Nanobody substitutions against a bacterial carrier domain-containing protein

The target is a bacterial carrier domain-containing protein, with this sequence: MTKQDFIEKLEQLTEAESGTFTEKTVLGETARWDSLIIVGFMAMVDESMGFAPSPKDIAKCKTIGDLLTIVSSGIKG

The starting nanobody, numbered sequentially along its chain, is: QVQLVESGGGLVQAGDSLRLSCAASGLTSSIKFMGWFRQAPGREREFVASIILKSGSSYGTDSVKGRFAISRDNAKNTMYLQMNSLKPEDTAVYYCAANGFGGGRLGPPYWGQGTQVTVSS

Predicted structure:
Amino acid sequence: MTKQDFIEKLEQLTEAESGTFTEKTVLGETARWDSLIIVGFMAMVDESMGFAPSPKDIAKCKTIGDLLTIVSSGIKG
Amino acid sequence: QVQLVESGGGLVQAGDSLRLSCAASGLTSSIKFMGWFRQAPGREREFVASIILKSGSSYGTDSVKGRFAISRDNAKNTMYLQMNSLKPEDTAVYYCAANGFGGGRLGPPYWGQGTQVTVSS
Repeated sequence: MTKQDFIEKLEQLTEAESGTFTEKTVLGETARWDSLIIVGFMAMVDESMGFAPSPKDIAKCKTIGDLLTIVSSGIKG
Repeated sequence: QVQLVESGGGLVQAGDSLRLSCAASGLTSSIKFMGWFRQAPGREREFVASIILKSGSSYGTDSVKGRFAISRDNAKNTMYLQMNSLKPEDTAVYYCAANGFGGGRLGPPYWGQGTQVTVSS
């Protein structure tokens, strides 16, 4: 999937308005980021990319850009 | 209708093991993951472990890493949490949860009623 596709899926997952997220968007401030959203994110990545990122790696992330880094193997150009 | 029923909780001594079961019924294809959460008195409900139904991938939080293992019996629609080397800080009500997607967004979670685990020192 592309970077833009990933960001759009995060908007859908968190019920944010389309076009409002960027790589600088802060998790838990601008983007809803509770335990259920985190597990939902793991399931979304598994469905889209074939692997589930670990909650430990996710817990180190502060922005959407950080999430892109931990799933970078599934992102196209 | 999705229903989740936990069992296997109880009072045990530190160092003991317990296995929790979550019997699920009414799971639809939209349900993508199941997991265990726990809530100690006066604290927020916290993630313990999850399993992604499609891949079988699982992960537990750091505080239970190497001690707890989540697994699933697909034929019985039952998820398990094997808890080894129990500590007093594991004392909590343990909840089974199931969730999935609708229209690309996370739907409301389904929660069980909870099972009490008490670990005495």

All structures and binding outcomes here are computed predictions, with no measurements behind them.

The first mutant, I52L in CDR2, is predicted to bind better than the starting design. The binder's Ile52 sits against target residues Met42, Ala43 and Asp46, and leucine touches the same set, so the contacts alone don't explain the gain. The two side chains are equally large and both hydrophobic, but leucine branches one carbon farther from the backbone, which may let it settle more comfortably on this helix. I52L is carried forward.

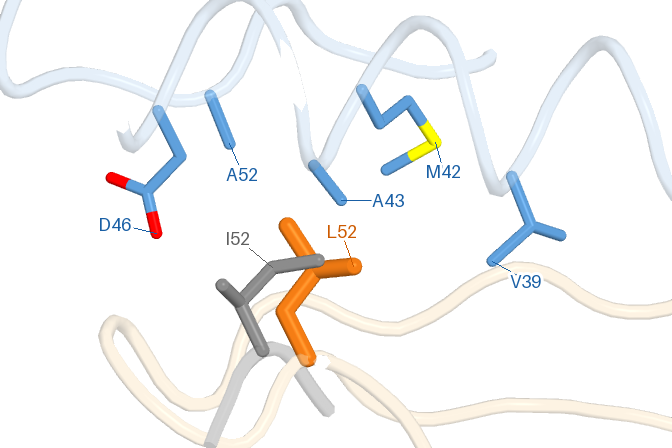
I52L, with the old side chain in gray, the new one in orange, and target residues Val39, Met42, Ala43, Asp46 and Ala52 in blue. Only one of the repeated predictions is pictured each time, with dashes for its possible hydrogen bonds; the discussion ignores those that don't recur across predictions.

With K32P in CDR1, predicted affinity decreases sharply against the best design so far. The binder's Lys32 lies along target Glu47 and forms a salt bridge with it, whereas proline has no charge and reaches only target Ala43. Elsewhere, binder Leu52 and Ser55 lose their contact and hydrogen bond with target Asp46, and binder Phe101 leaves target Gly40. The missing charge pair is a likely cause, though proline also restricts the backbone and could be reshaping the loop. Lysine stays.

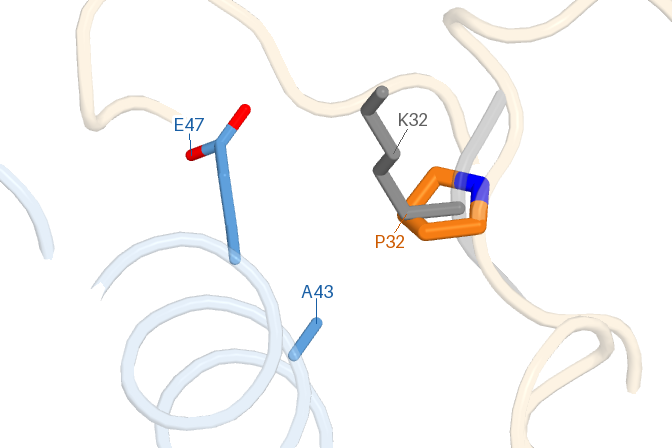
K32P shown with target residues Ala43 and Glu47.

L106G, in CDR3, ranks far lower than the best design so far. The binder's Leu106 covers a hydrophobic patch made of target Leu13, Leu36 and Ile37. The glycine mutant cannot be placed reliably on the target, so there are no new contacts to interpret. Removing the side chain presumably leaves that patch uncovered and makes the loop floppier. Leucine is retained.

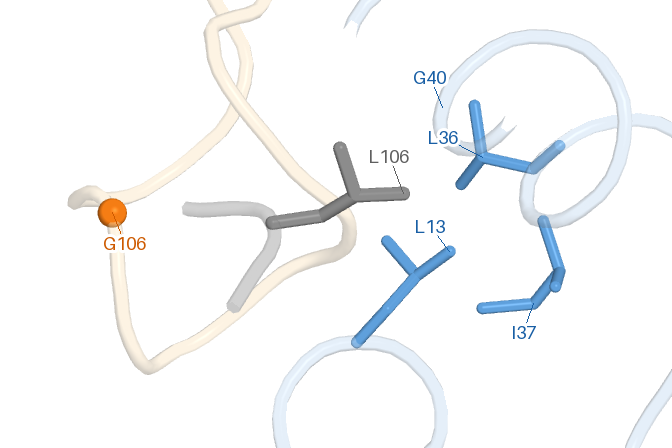
L106G laid onto the earlier design's pose, with target residues Leu13, Leu36, Ile37 and Gly40.

Making S58G and Y59F together in CDR2 leaves predicted binding about the same. The binder's Ser58 only grazes target Met42 and Pro55, and glycine makes no lasting contact. Binder Tyr59 spreads across target Ser35, Ile38, Val39, Met42 and Pro55. Phenylalanine keeps Val39, Met42 and Pro55 but lets go of the others, while the binder's framework Phe37 picks up target Leu36. This suggests that the ring matters more than the hydroxyl, although the two substitutions could be offsetting each other. Neither is kept.

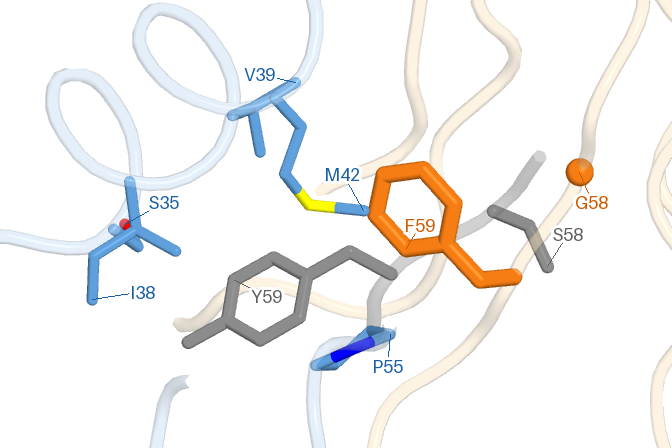
Y59F and S58G beside target residues Ser35, Ile38, Val39, Met42 and Pro55.

The pair S55N and F101N is predicted to impair binding severely. In the best design so far, binder Ser55 in CDR2 hydrogen bonds to target Asp46, and binder Phe101 in CDR3 rests on target Gly40, Ala43 and Met44. The mutant has no trustworthy modelled position on the target. A small polar amide seems a poor replacement for a ring on such a nonpolar surface, but disturbed hydrogen bonding at position 55 could contribute too. Both substitutions are dropped.

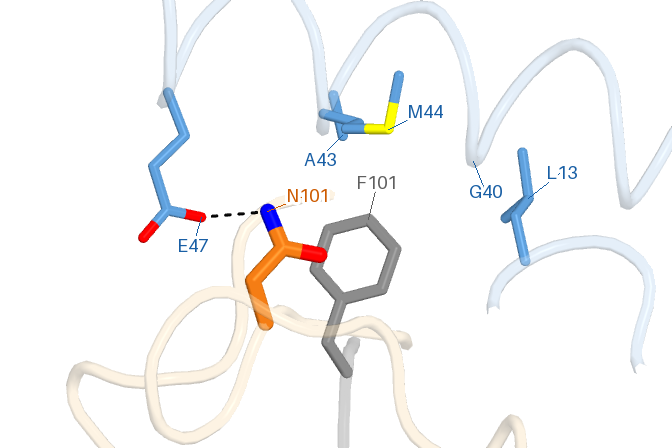
F101N with target residues Leu13, Gly40, Ala43, Met44 and Glu47.

L106Y is predicted to bind much worse than the best design so far. Where the binder's leucine touches target Leu13, Leu36 and Ile37, tyrosine holds on to Leu13 alone. Its CDR3 neighbours suffer as well, with Phe101 losing target Gly40 and Arg105 losing target Glu15. One plausible reading is that the hydroxyl, which is costly to bury without a partner, keeps the ring from seating in this hydrophobic patch and shifts the loop. Leu106 remains.

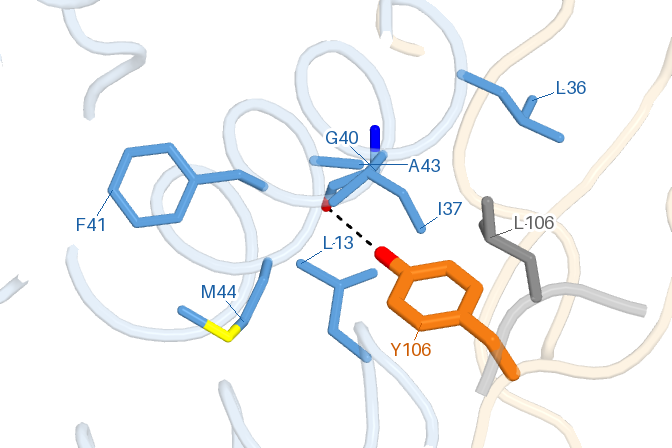
L106Y among target residues Leu13, Leu36, Ile37, Gly40, Phe41, Ala43 and Met44.

F101L is predicted to improve binding. The binder's phenylalanine touches target Gly40, Ala43 and Met44, and leucine keeps Ala43 and Met44 while giving up Gly40. Binder Arg105 also loses its contact with target Glu15. No added contact accounts for the gain, but a smaller, more flexible hydrophobic side chain may fit against the helix with less strain than a rigid ring. The best design so far now carries I52L and F101L.

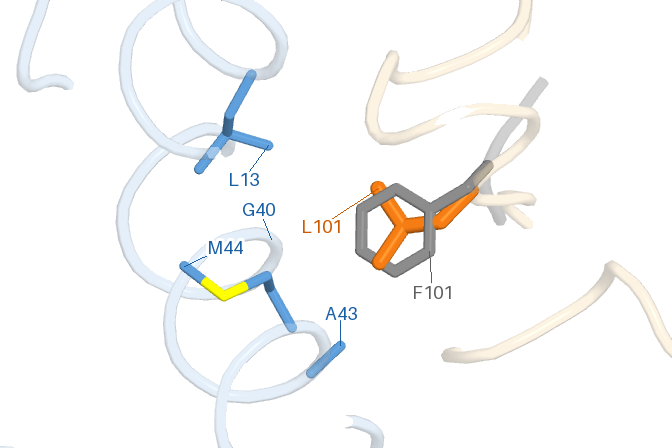
F101L with target residues Leu13, Gly40, Ala43 and Met44.

Combining L52F and K54R in CDR2 gives a mutant that ranks far lower. Phenylalanine keeps the contacts of binder Leu52 with target Met42, Ala43 and Asp46, and adds target Ala52. Binder Lys54 lies against target Asp46 and hydrogen bonds to its backbone. Arginine also bonds with Asp46, extends to Glu47 and Gly50, and hydrogen bonds to the target backbone at Glu47 and Ser48.

The rest of the interface shifts too. Binder Tyr59 gains contacts at target Ala52 and Ser54, binder Phe33 trades target Leu36 and Gly40 for Ala43, and framework Phe47 loses target Ser35. The extra bulk in CDR2 may be tilting the nanobody away from the start of the helix, though this mutant cannot show which substitution is responsible. The pair is set aside.

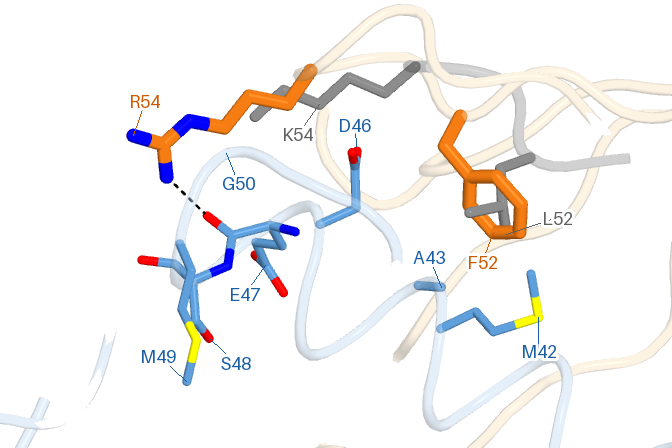
L52F and K54R with target residues Met42, Ala43, Asp46, Glu47, Ser48, Met49 and Gly50.

Predicted affinity decreases steeply with L101K. The binder's leucine covers target Ala43 and Met44, and lysine abandons both to form a salt bridge with target Glu47. Binder Arg105 regains target Glu15, while binder Lys54 loses its hydrogen bond to the backbone of target Asp46. An exposed salt bridge competes with water, and here it apparently cannot repay the lost hydrophobic contact. Leu101 stays.

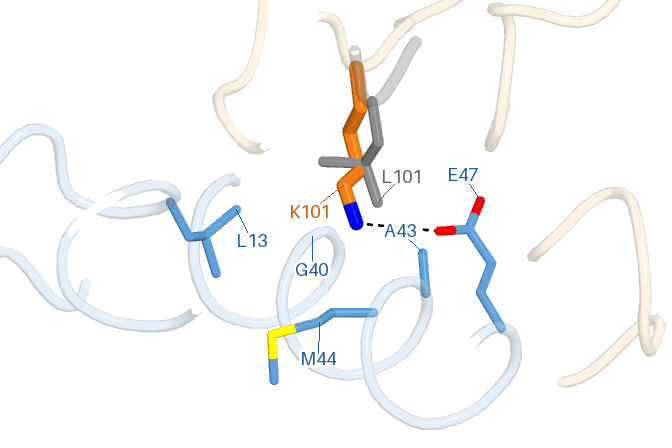
L101K with target residues Leu13, Gly40, Ala43, Met44 and Glu47.

S57D with L101F is predicted to bind far worse than the best design so far. The binder's Ser57, in CDR2, only brushes target Met42 and Ala52, but aspartate puts a negative charge near target Asp46, and binder Ser55 loses its backbone hydrogen bond to that residue. Phe101 touches target Ala43 and Met44 just as leucine does, while binder Arg105 gains target Glu15 and binder Leu106 gains target Gly40. Phenylalanine has already ranked below leucine at this position, so the loss probably combines that reversal with charge repulsion. Neither substitution is carried forward.

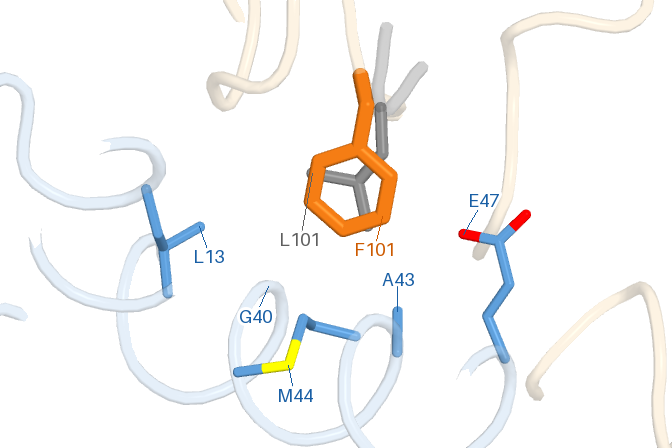
L101F with target residues Leu13, Gly40, Ala43, Met44 and Glu47.

The mutant carrying K54R and G107S ranks higher. Binder Lys54 touches target Asp46 and hydrogen bonds to its backbone, whereas arginine forms a salt bridge with the Asp46 side chain and also reaches target Gly50. Binder Ser55 loses its backbone hydrogen bond to Asp46. At CDR3 position 107, neither glycine nor serine makes a persistent target contact.

The salt bridge is an appealing explanation, but serine could also help by stiffening the loop, and the two effects are not separated. Since arginine is accommodated here, L52F becomes the likelier source of the earlier loss with L52F and K54R. Both K54R and G107S join the best design so far.

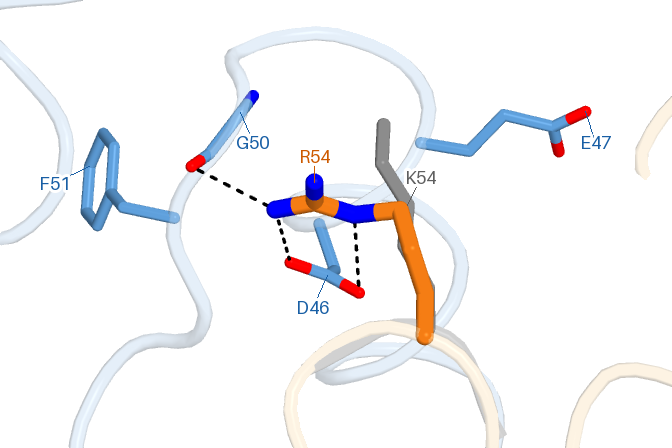
K54R with target residues Asp46, Glu47, Gly50 and Phe51.

L106F makes essentially no difference to predicted binding. In this background the binder's leucine touches target Leu13 and Leu36, and phenylalanine adds Ile37 and Gly40. At the same time, binder Leu101 moves off target Ala43 and Met44 onto Gly40, so the gain at one position may be cancelled at the other. That a plain ring is tolerated fits the idea that the hydroxyl was the trouble with tyrosine, although the backgrounds differ. Leucine is kept.

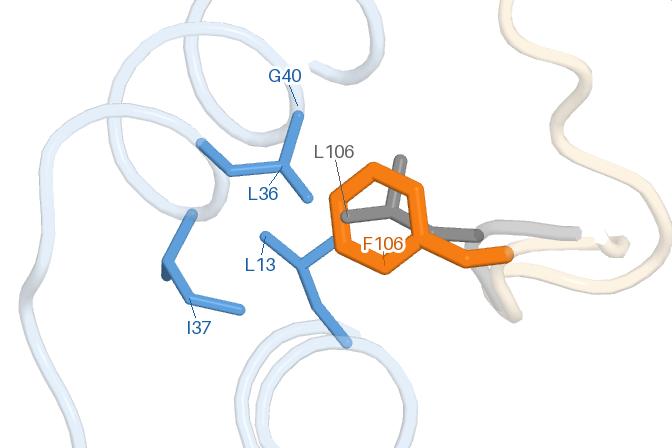
L106F with target residues Leu13, Leu36, Ile37 and Gly40.

S57R together with L106F is predicted to impair binding. Binder Phe106 and Leu101 rearrange as they do with L106F alone. Unlike the lightly touching Ser57, the binder's Arg57 lies against target Met42, Ala52 and Ser54 and hydrogen bonds to the target backbone at Ala52 and Pro53. Binder Arg54 also gains a hydrogen bond to the backbone of target Asp46. Because L106F alone is neutral, the loss points to S57R, despite its added contacts. Immobilizing a long charged side chain and stripping away its water may cost more than those contacts return. The mutant is not adopted.

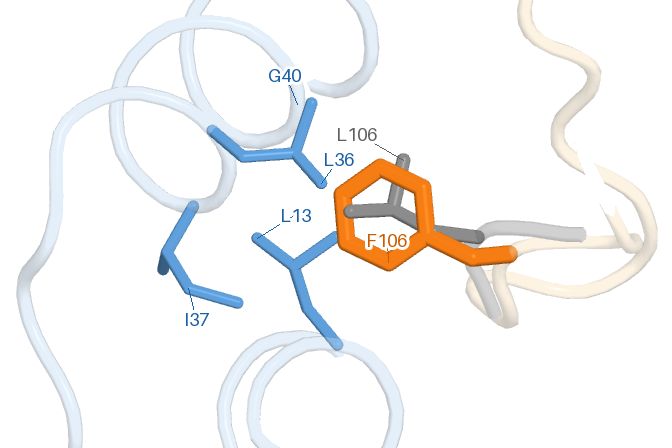
L106F from the S57R and L106F mutant, with target residues Leu13, Leu36, Ile37 and Gly40.

With S50H in CDR2, predicted affinity decreases. The binder's serine and the histidine replacing it both touch target Val39, so the contacts offer no clear reason. Val39 is also approached by binder Phe33, Phe47 and Tyr59, and a bulky polar ring may crowd that space. Ser50 stays.

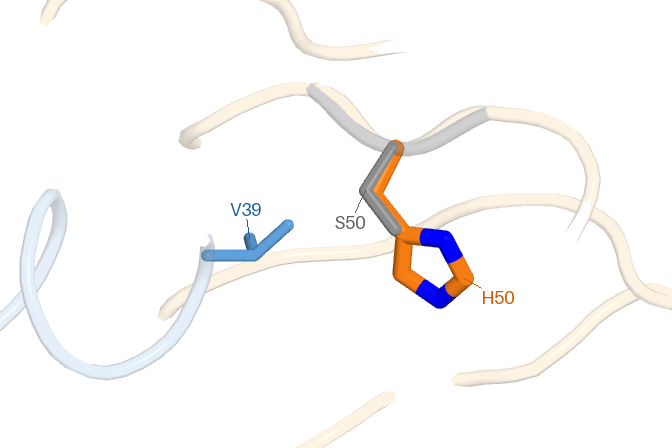
S50H next to target residue Val39.

S55A ranks about level with the best design so far. By now the binder's Ser55 only skims target Asp46 and Ala52, and alanine does the same, although binder Leu52 loses its contact with Asp46. The serine hydroxyl seems to contribute little in this background, where Arg54 engages the aspartate. The substitution is not kept.

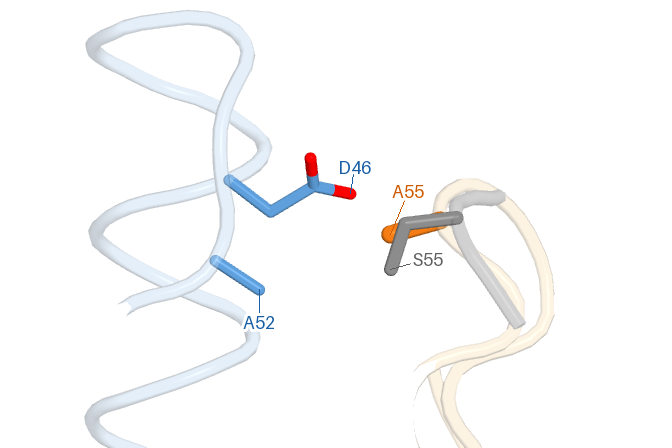
S55A with target residues Asp46 and Ala52.

For R105H in CDR3, predicted binding is about unchanged. The binder's arginine touches target Gln12, and so does histidine. Histidine is mostly uncharged at neutral pH, which suggests that a positive charge is not important here, despite the nearby target Glu15. Arginine is retained.

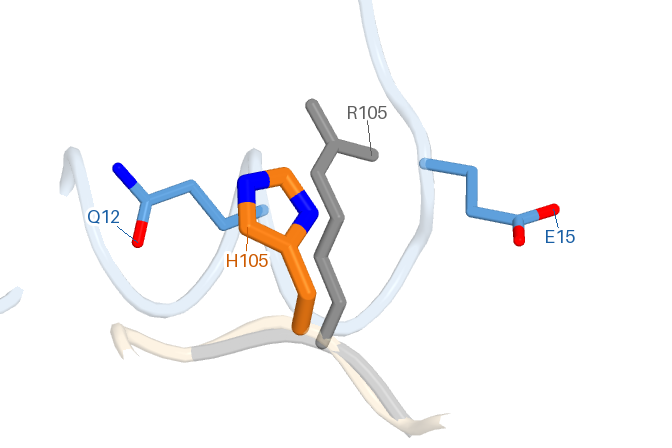
R105H with target residues Gln12 and Glu15.

The best design overall carries I52L, K54R, F101L and G107S. It is predicted to bind far better than the starting nanobody, and its interface is modelled with confidence.

Its sequence is: QVQLVESGGGLVQAGDSLRLSCAASGLTSSIKFMGWFRQAPGREREFVASILLRSGSSYGTDSVKGRFAISRDNAKNTMYLQMNSLKPEDTAVYYCAANGLGGGRLSPPYWGQGTQVTVSS

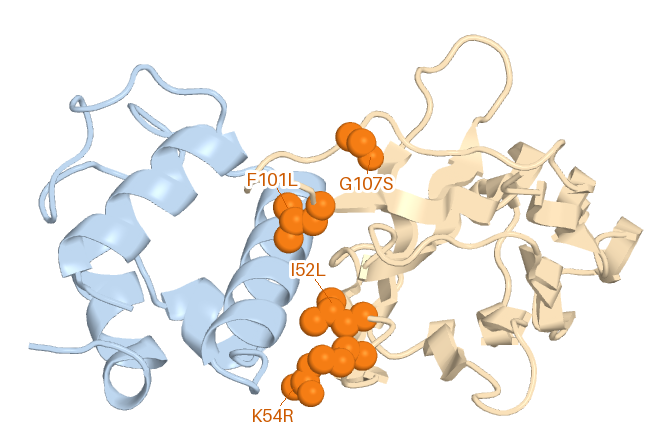
The final complex, with the target in pale blue, the binder in pale orange, and side chains that differ from the start as orange spheres.

For this target, the predictions favor hydrophobic coverage of the helix running from Ser35 to Glu47, with positive charges at its acidic end. Leucine is the preferred side chain at binder position 52, against target Met42 and Ala43, and at position 101, against target Ala43 and Met44. Position 106 needs a sizeable nonpolar group over target Leu13 and Leu36, with leucine and phenylalanine ranking alike. Binder Phe33, Phe47 and Tyr59 surround target Val39 alongside a small Ser50, and the backbone of binder Gly104 hydrogen bonds to that of target Leu13. At the acidic end, the predictions favor binder Lys32 paired with target Glu47, and binder Arg54 paired with target Asp46, though the benefit of that arginine is seen only together with Ser107.

Binder positions 55 and 105 tolerate alanine and histidine, respectively. The predictions disfavor proline at 32, histidine at 50, lysine at 101, and glycine or tyrosine at 106. Evidence from paired substitutions also argues, less firmly, against phenylalanine at 52, asparagine at 101, and either charge at 57. Extra contacts alone are a poor guide on this surface, where a snug side chain of matching chemistry tends to rank higher than one that simply reaches farther.